# Nanobody mutants against a Flavobacteriales Rieske domain-containing protein

Target sequence: MLLLRISDTEIRAFSNVCPHAGANDQWSHSNSKFTCGNHNRSFNDDCSGSGLKLICYTTMIEGNTLTVNR

Starting nanobody, numbered sequentially along its chain: QVQLQESGGGLVQAGGSLRLSCAASGGTLSDYNMAWFRQAPGKAREFAAGIFWDGTFTDYEDSVKGRFTISRDNAKNTMYLQMNSLKPEDTAVYYCAAVGKNGFVNVGPVGGYKYWGKGTQVTVSS

Folding the sequences together gives this model.
Amino acid sequence: MLLLRISDTEIRAFSNVCPHAGANDQWSHSNSKFTCGNHNRSFNDDCSGSGLKLICYTTMIEGNTLTVNR
Amino acid sequence: QVQLQESGGGLVQAGGSLRLSCAASGGTLSDYNMAWFRQAPGKAREFAAGIFWDGTFTDYEDSVKGRFTISRDNAKNTMYLQMNSLKPEDTAVYYCAAVGKNGFVNVGPVGGYKYWGKGTQVTVSS
Repeated sequence: MLLLRISDTEIRAFSNVCPHAGANDQWSHSNSKFTCGNHNRSFNDDCSGSGLKLICYTTMIEGNTLTVNR
Repeated sequence: QVQLQESGGGLVQAGGSLRLSCAASGGTLSDYNMAWFRQAPGKAREFAAGIFWDGTFTDYEDSVKGRFTISRDNAKNTMYLQMNSLKPEDTAVYYCAAVGKNGFVNVGPVGGYKYWGKGTQVTVSS
């Protein structure tokens, strides 16, 4: 599971399974995109876009607790 | 640039307990998401436990849930892994790992972490 902190009040959660070829361990992040190193495919970190996209999960931060709804 | 050093490994009988320590220098642990990984002989390095920089989120590999507890002590700049009810299958080199809180964390695979310790051996005899 990919977890990205956006701010003190926002964490985004994603499947770490690459939508293109299924790799889960070659991720990097820059310029508001996750890139899978297997074929250098990039995906938006905000669950937007057309075609292949990351699977996104809803999250909630309450006090010191993060909840991820898969 | 944080540097990590594990300690507390050793030889223990099955059913026993160990506490591993991961001391940080050159950085403050509260700036990092942290994890423990382990590597058994002839196997890939695999995730065991993870903790957010602020302790709000912890996660465990299924095989260690209920037996292992990850924690941190900000005053000592140290992360811990309490390992209870140890089994021979827990025999491995244990690594602490870190990534900056402004980055992302990949819970599970090795590729989510930038800084690594040198490892500490845990051997569980039957």

All structures and binding changes here come from computer prediction, not from laboratory measurement.

## 1. p.Phe104Ile + p.Asn106Leu

In the binder's CDR3, Phe104 nestles among target Leu2, Leu4, Trp27, Ser28, His29 and Phe34. Binder Asn106 touches target Leu2 and hydrogen-bonds to Asn16 and the Asn24 backbone. Do these changes reduce predicted affinity?

Yes, they reduce it, so the starting design remains the parent sequence. The mutant has no reliable modelled placement. Losing an aromatic ring, a hydrogen-bonding amide or both could be responsible.

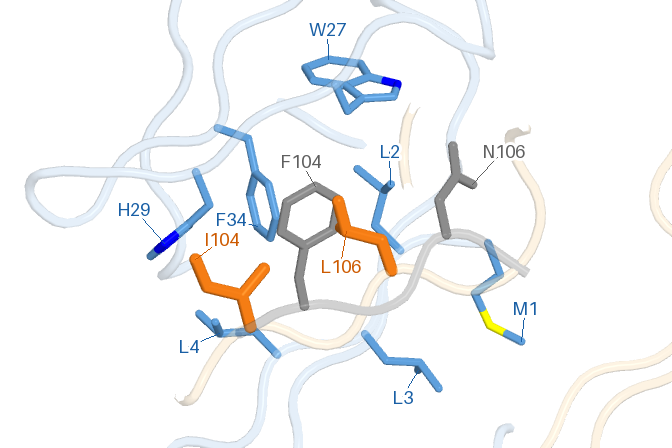
Changes p.Phe104Ile + p.Asn106Leu near target Leu2, Trp27 and Phe34, with old side chains gray, new ones orange and target residues blue. Throughout, dashed lines are the polar contacts of just the one model drawn; the text follows the consensus of the predictions, so the two can differ.

## 2. p.Gly103Tyr + p.Asn106Pro

Binder Gly103 only grazes target Leu3, Leu4 and Arg5, while Asn106 bonds to target Asn16 and Asn24. Is this mutant a predicted upgrade?

No, a downgrade, and it is dropped. Its position on the target is uncertain. Proline cannot reproduce the amide's bonds and restricts the backbone, though tyrosine's bulk may also matter.

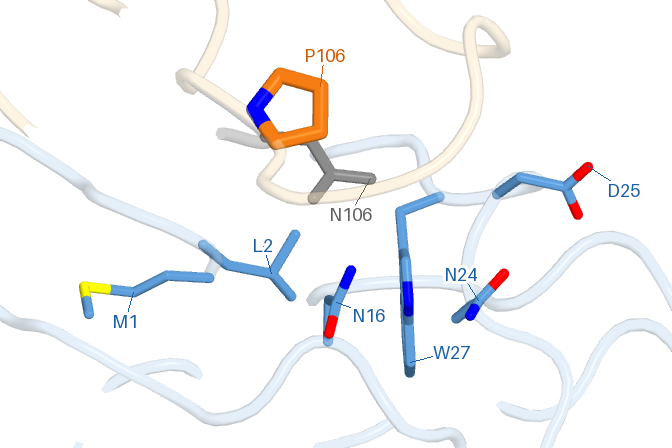
Change p.Asn106Pro near target Asn16, Asn24 and Trp27.

## 3. p.Val107Trp

Binder Val107 touches target Leu3 and shares a backbone hydrogen bond with Met1. State whether this change is favourable or unfavourable for predicted binding.

Favourable; this becomes the parent sequence. Trp107 keeps both contacts and also rests against target Met1. Binder Phe57 gains target Val68, and binder Asp59 forms a salt bridge with target Arg70, although binder Phe52 leaves target Leu66. The gain may come from this wider adjustment as much as from the ring.

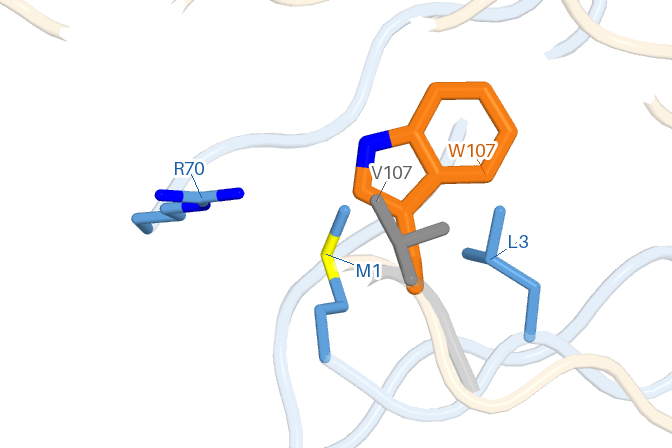
Change p.Val107Trp near target Met1, Leu3 and Arg70.

## 4. p.Phe57Tyr + p.Pro109Asn

Binder Phe57, in CDR2, covers target Met1, Leu3, Leu66 and Val68, and binder Pro109 touches target Asp25. Compared with the parent sequence, does this mutant have improved predicted binding?

No, binding has declined, and the parent sequence stays. Asn109 still meets target Asp25, but Tyr57 trades target Met1 and Val68 for Ile11, and binder Thr56 loses its backbone bond to target Leu66. A hydroxyl may suit this greasy patch poorly, though losing proline's rigidity could contribute.

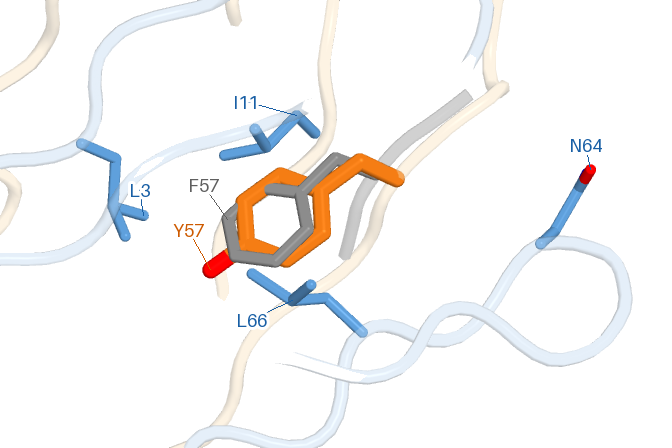
Change p.Phe57Tyr near target Leu3, Ile11 and Leu66, with the old binder laid onto the new pose.

## 5. p.Thr56Gly + p.Asn106Ile

Binder Thr56 lies along target Asn64, Thr65 and Leu66, bonding backbone to backbone with the last. Binder Asn106 bonds to target Asn16 and Asn24. True or false: these changes alter predicted binding very little.

False; binding deteriorates, and neither is kept. Gly56 hardly reaches the target, and Ile106 touches target Leu2 and Asp25 without hydrogen bonds. Both loops lose polar attachments, and either loss could explain the decline.

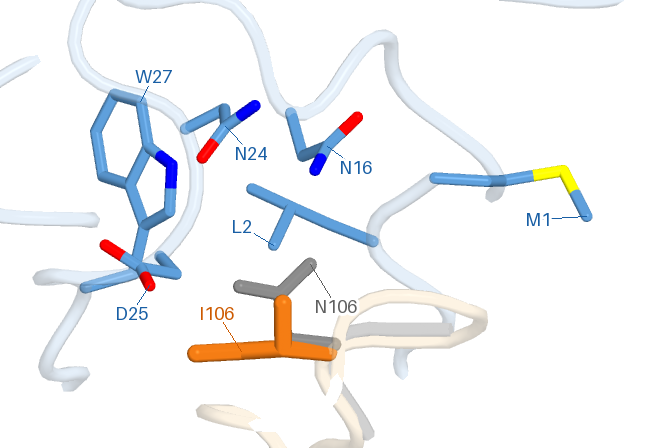
Change p.Asn106Ile near target Leu2, Asn16, Asn24 and Asp25.

## 6. p.Phe57Val + p.Phe104Arg

Binder Phe57 covers the target patch around Leu3 and Leu66, and Phe104 fills the hollow around target Trp27 and Phe34. Characterise the predicted effect of replacing both.

Strongly unfavourable: binding suffers greatly, and the mutant is discarded. No dependable complex emerges. Valine is probably too short for the first site, and charged arginine ill suited to the largely nonpolar second.

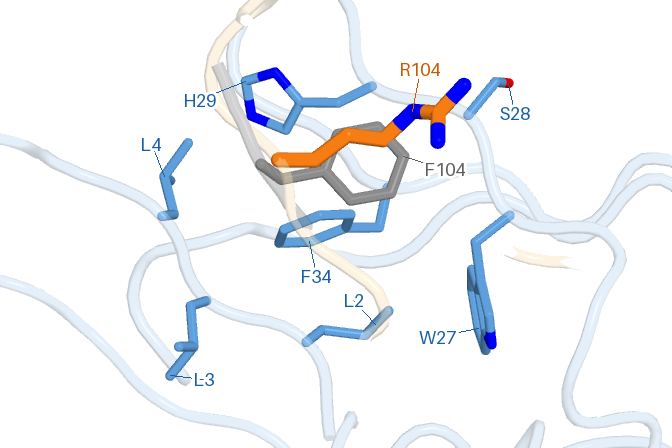
Change p.Phe104Arg near target Leu2, Leu4, Trp27 and Phe34.

## 7. p.Gly103Asn

In the parent sequence, binder Gly103 shares a backbone hydrogen bond with target Arg5. Does this change reduce predicted affinity?

No, it leaves it about as is, and the change is not adopted here. Asn103 keeps that bond, touches target Leu4 and hydrogen-bonds to His29. There is room for an amide, but its new bond may only repay the cost of shedding water.

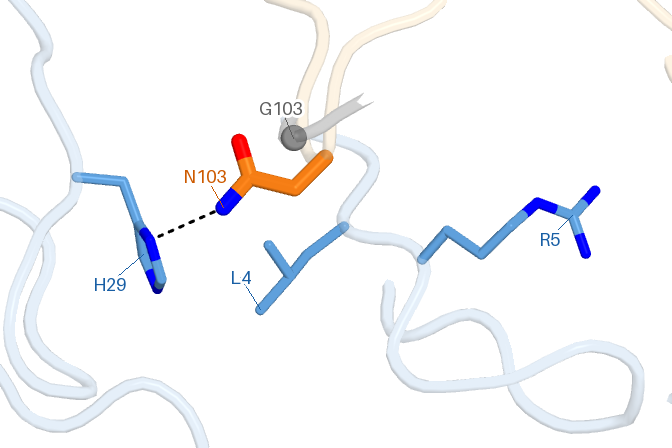
Change p.Gly103Asn near target Leu4, Arg5 and His29.

## 8. p.Phe104Ile + p.Asn106Pro

Binder Phe104 and Asn106 both contact target Leu2, the ring also reaching Trp27 and the amide bonding to Asn16 and Asn24. Is this pair a predicted upgrade?

No, a steep downgrade, leaving the parent sequence in place. The binder cannot be placed with confidence. As in mutant 1, both ring and amide are gone, and proline may additionally distort the loop.

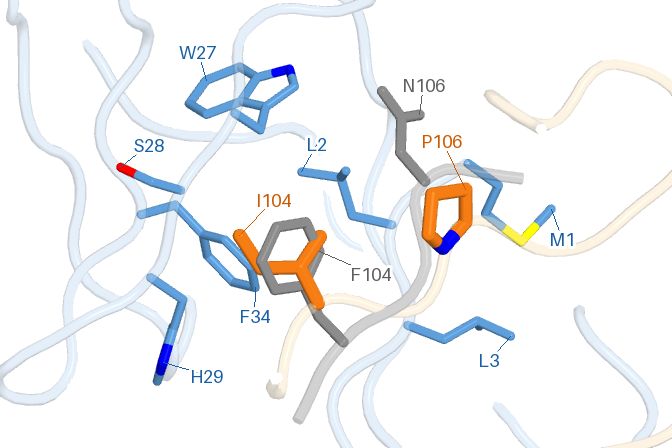
Changes p.Phe104Ile + p.Asn106Pro near target Leu2, Trp27 and Phe34.

## 9. p.Phe52Trp + p.Asp54Lys

Binder Phe52 rests on target Leu3 and Ile11, and binder Asp54 forms a salt bridge with target Arg5. State whether this pair is favourable or unfavourable for predicted binding.

Neither; it looks neutral and is set aside. Trp52 touches target Ile11 and Leu66, while Lys54 meets target Asn64 and bonds to the backbones of Asp8 and Gly63. Binder Thr56 trades its bond to target Leu66 for one to Asn64. The new contacts seem to offset those lost.

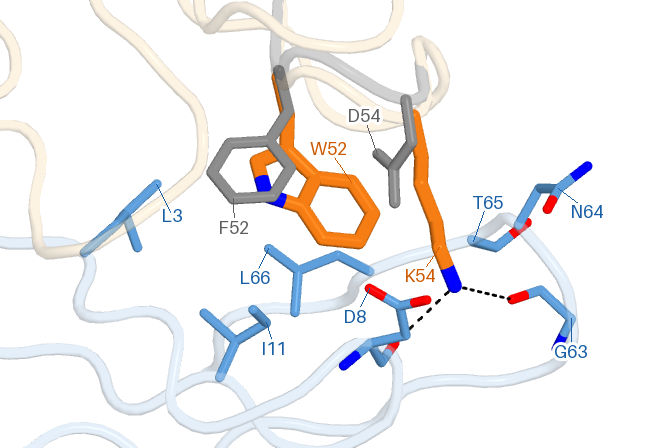
Changes p.Phe52Trp + p.Asp54Lys near target Asp8, Ile11, Gly63 and Leu66.

## 10. p.Val105Gly + p.Trp107Phe

Binder Val105 touches target Leu3 and bonds to its backbone. Binder Trp107 does likewise with target Met1 and also touches Leu3. Does this mutant have better predicted binding than the parent sequence?

Yes, binding has improved, and both changes carry forward. The backbone bonds survive, while Phe107 stays against target Leu3 and adds a backbone bond to Asn16. Binder Pro109 regains target Asn24. Smaller side chains may let the loop settle differently, but neither change can be credited alone.

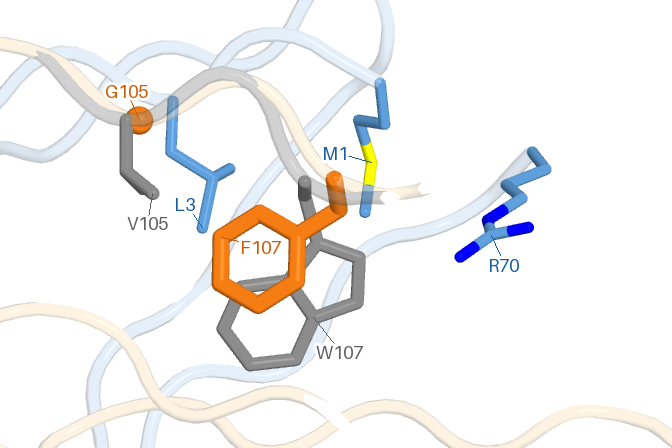
Changes p.Val105Gly + p.Trp107Phe near target Met1 and Leu3.

## 11. p.Asp54Phe + p.Gly103Asn

Binder Asp54 pairs with the charge of target Arg5, and binder Gly103 now only skims target Leu3 through Arg5. True or false: these changes alter predicted binding very little.

False; binding deteriorates, so the parent sequence stands. Phe54 leans on target Arg5 and Ile11, while Asn103 makes little contact. Binder Thr56 loses target Ile11, Asn64 and its bond to Leu66. Since mutant 9 gives up the salt bridge without net cost, the loosening around Thr56 may matter more.

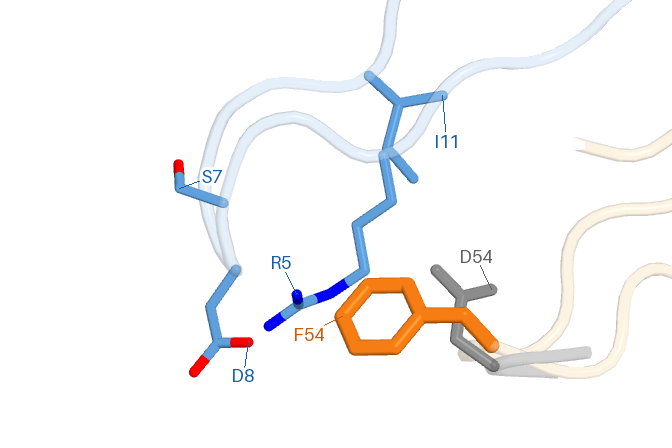
Change p.Asp54Phe near target Arg5 and Ile11.

## 12. p.Gly55Val + p.Gly103Asn

Binder Gly55 scarcely meets target Asn64, and Gly103 sits loosely beside target Leu3 through Arg5. Characterise this pair's effect on predicted binding.

Favourable: binding improves, giving a new parent sequence. Val55 fits against target Ile11, Asn64 and Leu66. Asn103 and binder Thr56 gain backbone bonds to target Arg5 and Asn64, respectively. Filling a nonpolar gap with valine is a plausible cause, since p.Gly103Asn alone was neutral earlier, but valine is never tested alone.

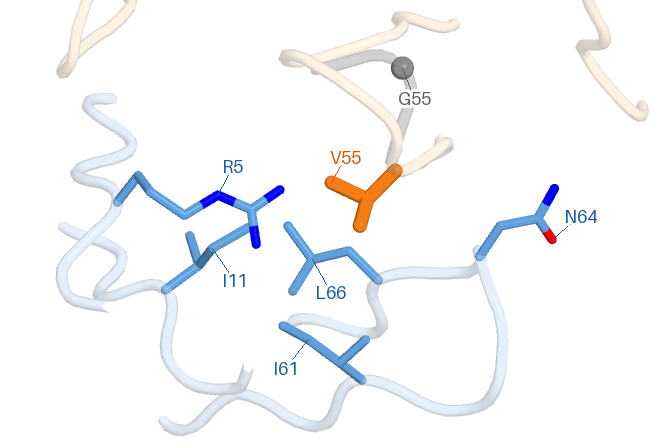
Change p.Gly55Val near target Ile11, Asn64 and Leu66.

## 13. p.Asp59Met + p.Phe107Gly

Binder Asp59 touches target Met1 and forms a salt bridge with Arg70. Binder Phe107 lies on target Leu3 and bonds to the Met1 backbone. Do these changes reduce predicted affinity?

Yes, they reduce it sharply, and both are dropped. The modelled arrangement is unreliable. Methionine cannot form the salt bridge and glycine offers target Leu3 no side chain, so two neighbouring supports probably go together.

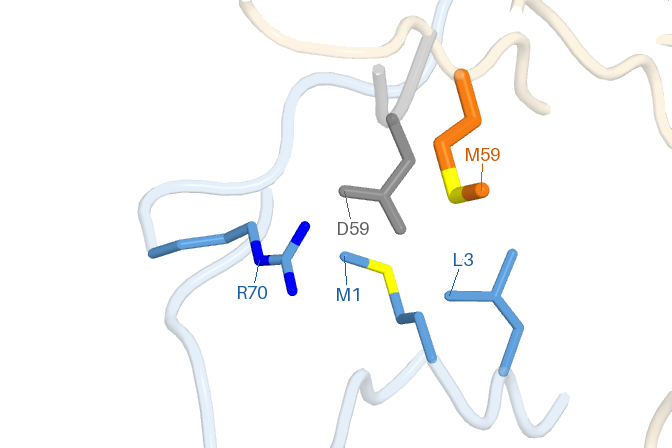
Change p.Asp59Met near target Met1, Leu3 and Arg70, with the mutant laid onto the earlier design's pose.

## 14. p.Gly105Val + p.Phe107Thr

Binder Gly105 and Phe107 bond to the backbones of target Leu3 and Met1, respectively, and the ring also touches Leu3. Is this mutant a predicted upgrade?

Yes, an upgrade, and it becomes the parent sequence. Both residues keep their backbone bonds and touch target Leu3, and Thr107 adds a side-chain bond to the Met1 backbone. Binder Trp53 gains target Leu3 and Ile11 as binder Phe52 withdraws from target Leu4, Arg5 and Ile11. Valine and threonine both favour extended backbones, which may help this strand-like pairing.

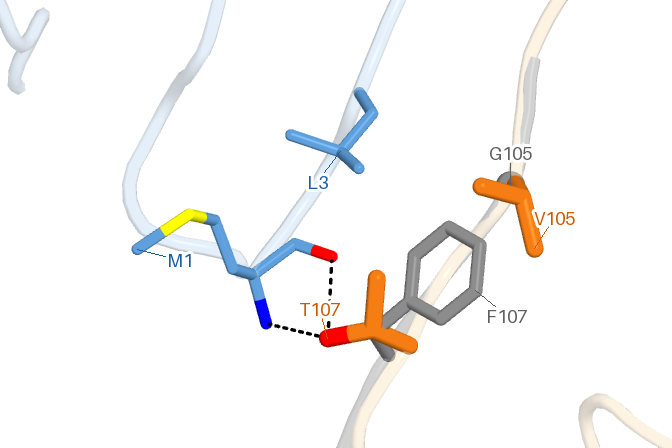
Changes p.Gly105Val + p.Phe107Thr near target Met1 and Leu3.

## 15. p.Asp54Tyr

Binder Asp54 still holds its salt bridge to target Arg5. State whether this change is favourable or unfavourable for predicted binding.

Neither; it looks neutral, and aspartate stays. Tyr54 merely brushes target Arg5 and Asn64, while binder Asn103 settles against target His29. This single change suggests that the salt bridge is dispensable.

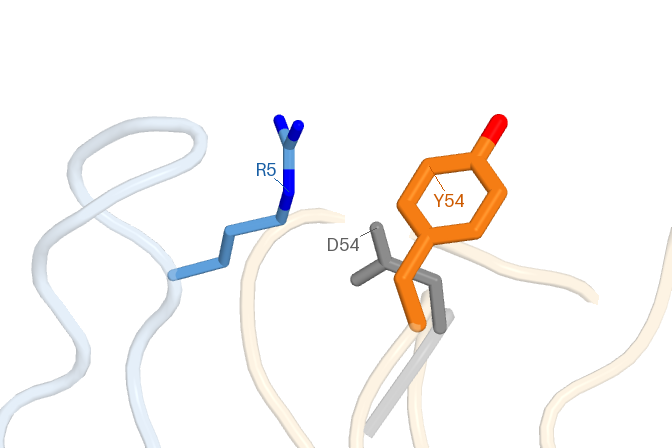
Change p.Asp54Tyr near target Arg5.

## 16. p.Phe57Leu + p.Asp59Trp

Binder Phe57 spans target Met1, Leu3, Leu66 and Val68, and binder Asp59 pairs with target Arg70. Does this mutant have improved predicted binding over the parent sequence?

No, binding has declined severely, and it is rejected. Leu57 moves to target Ile11, Ile61 and Leu66, while Trp59 takes over Leu3 and shares Leu66. Binder Thr58 gains bonds to target Asn64 and Thr65, but binder Trp53 loses target Leu3, Arg5 and Ile11. CDR2 appears to slide into a poorer fit.

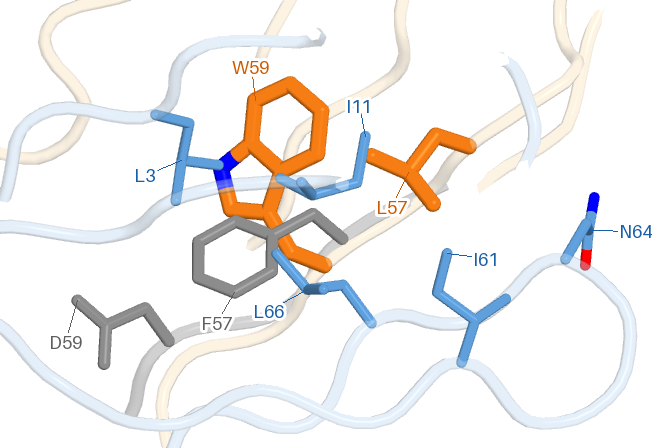
Changes p.Phe57Leu + p.Asp59Trp near target Leu3, Ile11 and Leu66, with the old binder laid onto the new pose.

## 17. p.Asn103Trp + p.Val105Tyr

Binder Asn103 touches target Leu4 and bonds to Arg5 and His29. Binder Val105 lies against target Leu3, bonded to its backbone. True or false: these changes alter predicted binding very little.

False; binding deteriorates, and the parent sequence is retained. The hydrogen bonds persist, with Trp103 leaning on target His29 instead of Leu4. However, binder Trp53 loses target Leu3 and Ile11, and binder Phe57 loses target Met1. The added bulk may disturb CDR2, although binder Phe52 recovers some contacts.

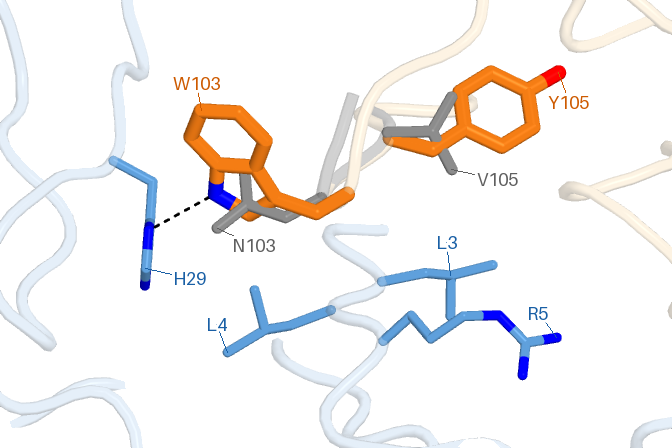
Changes p.Asn103Trp + p.Val105Tyr near target Leu3, Leu4, Arg5 and His29.

## 18. p.Phe57Tyr + p.Asn106Ile

Binder Phe57 covers target Met1, Leu3, Leu66 and Val68, while binder Asn106 bonds to target Asn16 and Asn24. Characterise this pair's predicted effect on binding.

Unfavourable: binding suffers, and neither change is kept. Tyr57 retains only target Leu3 and Leu66. Ile106 touches target Leu2, Asp25 and Trp27 but forms no hydrogen bonds, and binder Asp59 loses target Arg70. The extra nonpolar contact seems insufficient to cover these losses.

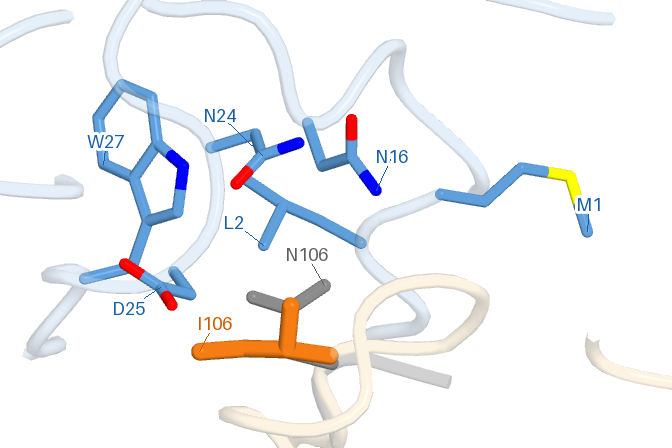
Change p.Asn106Ile near target Asn16, Asn24, Asp25 and Trp27.

## What this target wants from a binder

The best design is mutant 14, carrying p.Gly55Val + p.Gly103Asn + p.Val107Thr. It has a confidently modelled interface and far better predicted binding than the start.

Final sequence: QVQLQESGGGLVQAGGSLRLSCAASGGTLSDYNMAWFRQAPGKAREFAAGIFWDVTFTDYEDSVKGRFTISRDNAKNTMYLQMNSLKPEDTAVYYCAAVGKNNFVNTGPVGGYKYWGKGTQVTVSS

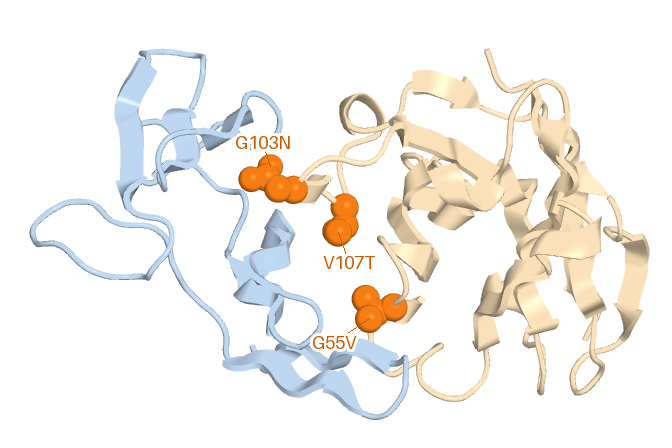
The whole final complex, with the target pale blue, the binder pale orange and side chains that differ from the start as orange spheres.

The predictions favour a CDR3 that pairs with the target's first residues, using backbone bonds from binder positions 103, 105 and 107 to target Arg5, Leu3 and Met1. Compact Val105 and Thr107 work best together, though position 107 also accepts aromatic rings. Binder Phe104 supplies a ring for the hollow beside target Trp27 and Phe34, and Asn106 an amide for target Asn16 and Asn24.

In CDR2, the predictions favour nonpolar Trp53, Val55 and Phe57 over the target surface formed by Leu3, Ile11, Leu66 and Val68. Binder Thr56 adds backbone bonds to target Asn64 and Leu66, and acidic Asp59 meets target Arg70. Binder position 54 is more forgiving.

The predictions discourage replacing binder Phe57, Asp59, Phe104 or Asn106, putting glycine at 56 or 107, or placing large rings at both 103 and 105. Every such mutant fares worse, but each carries two changes, so the individual costs remain inferences.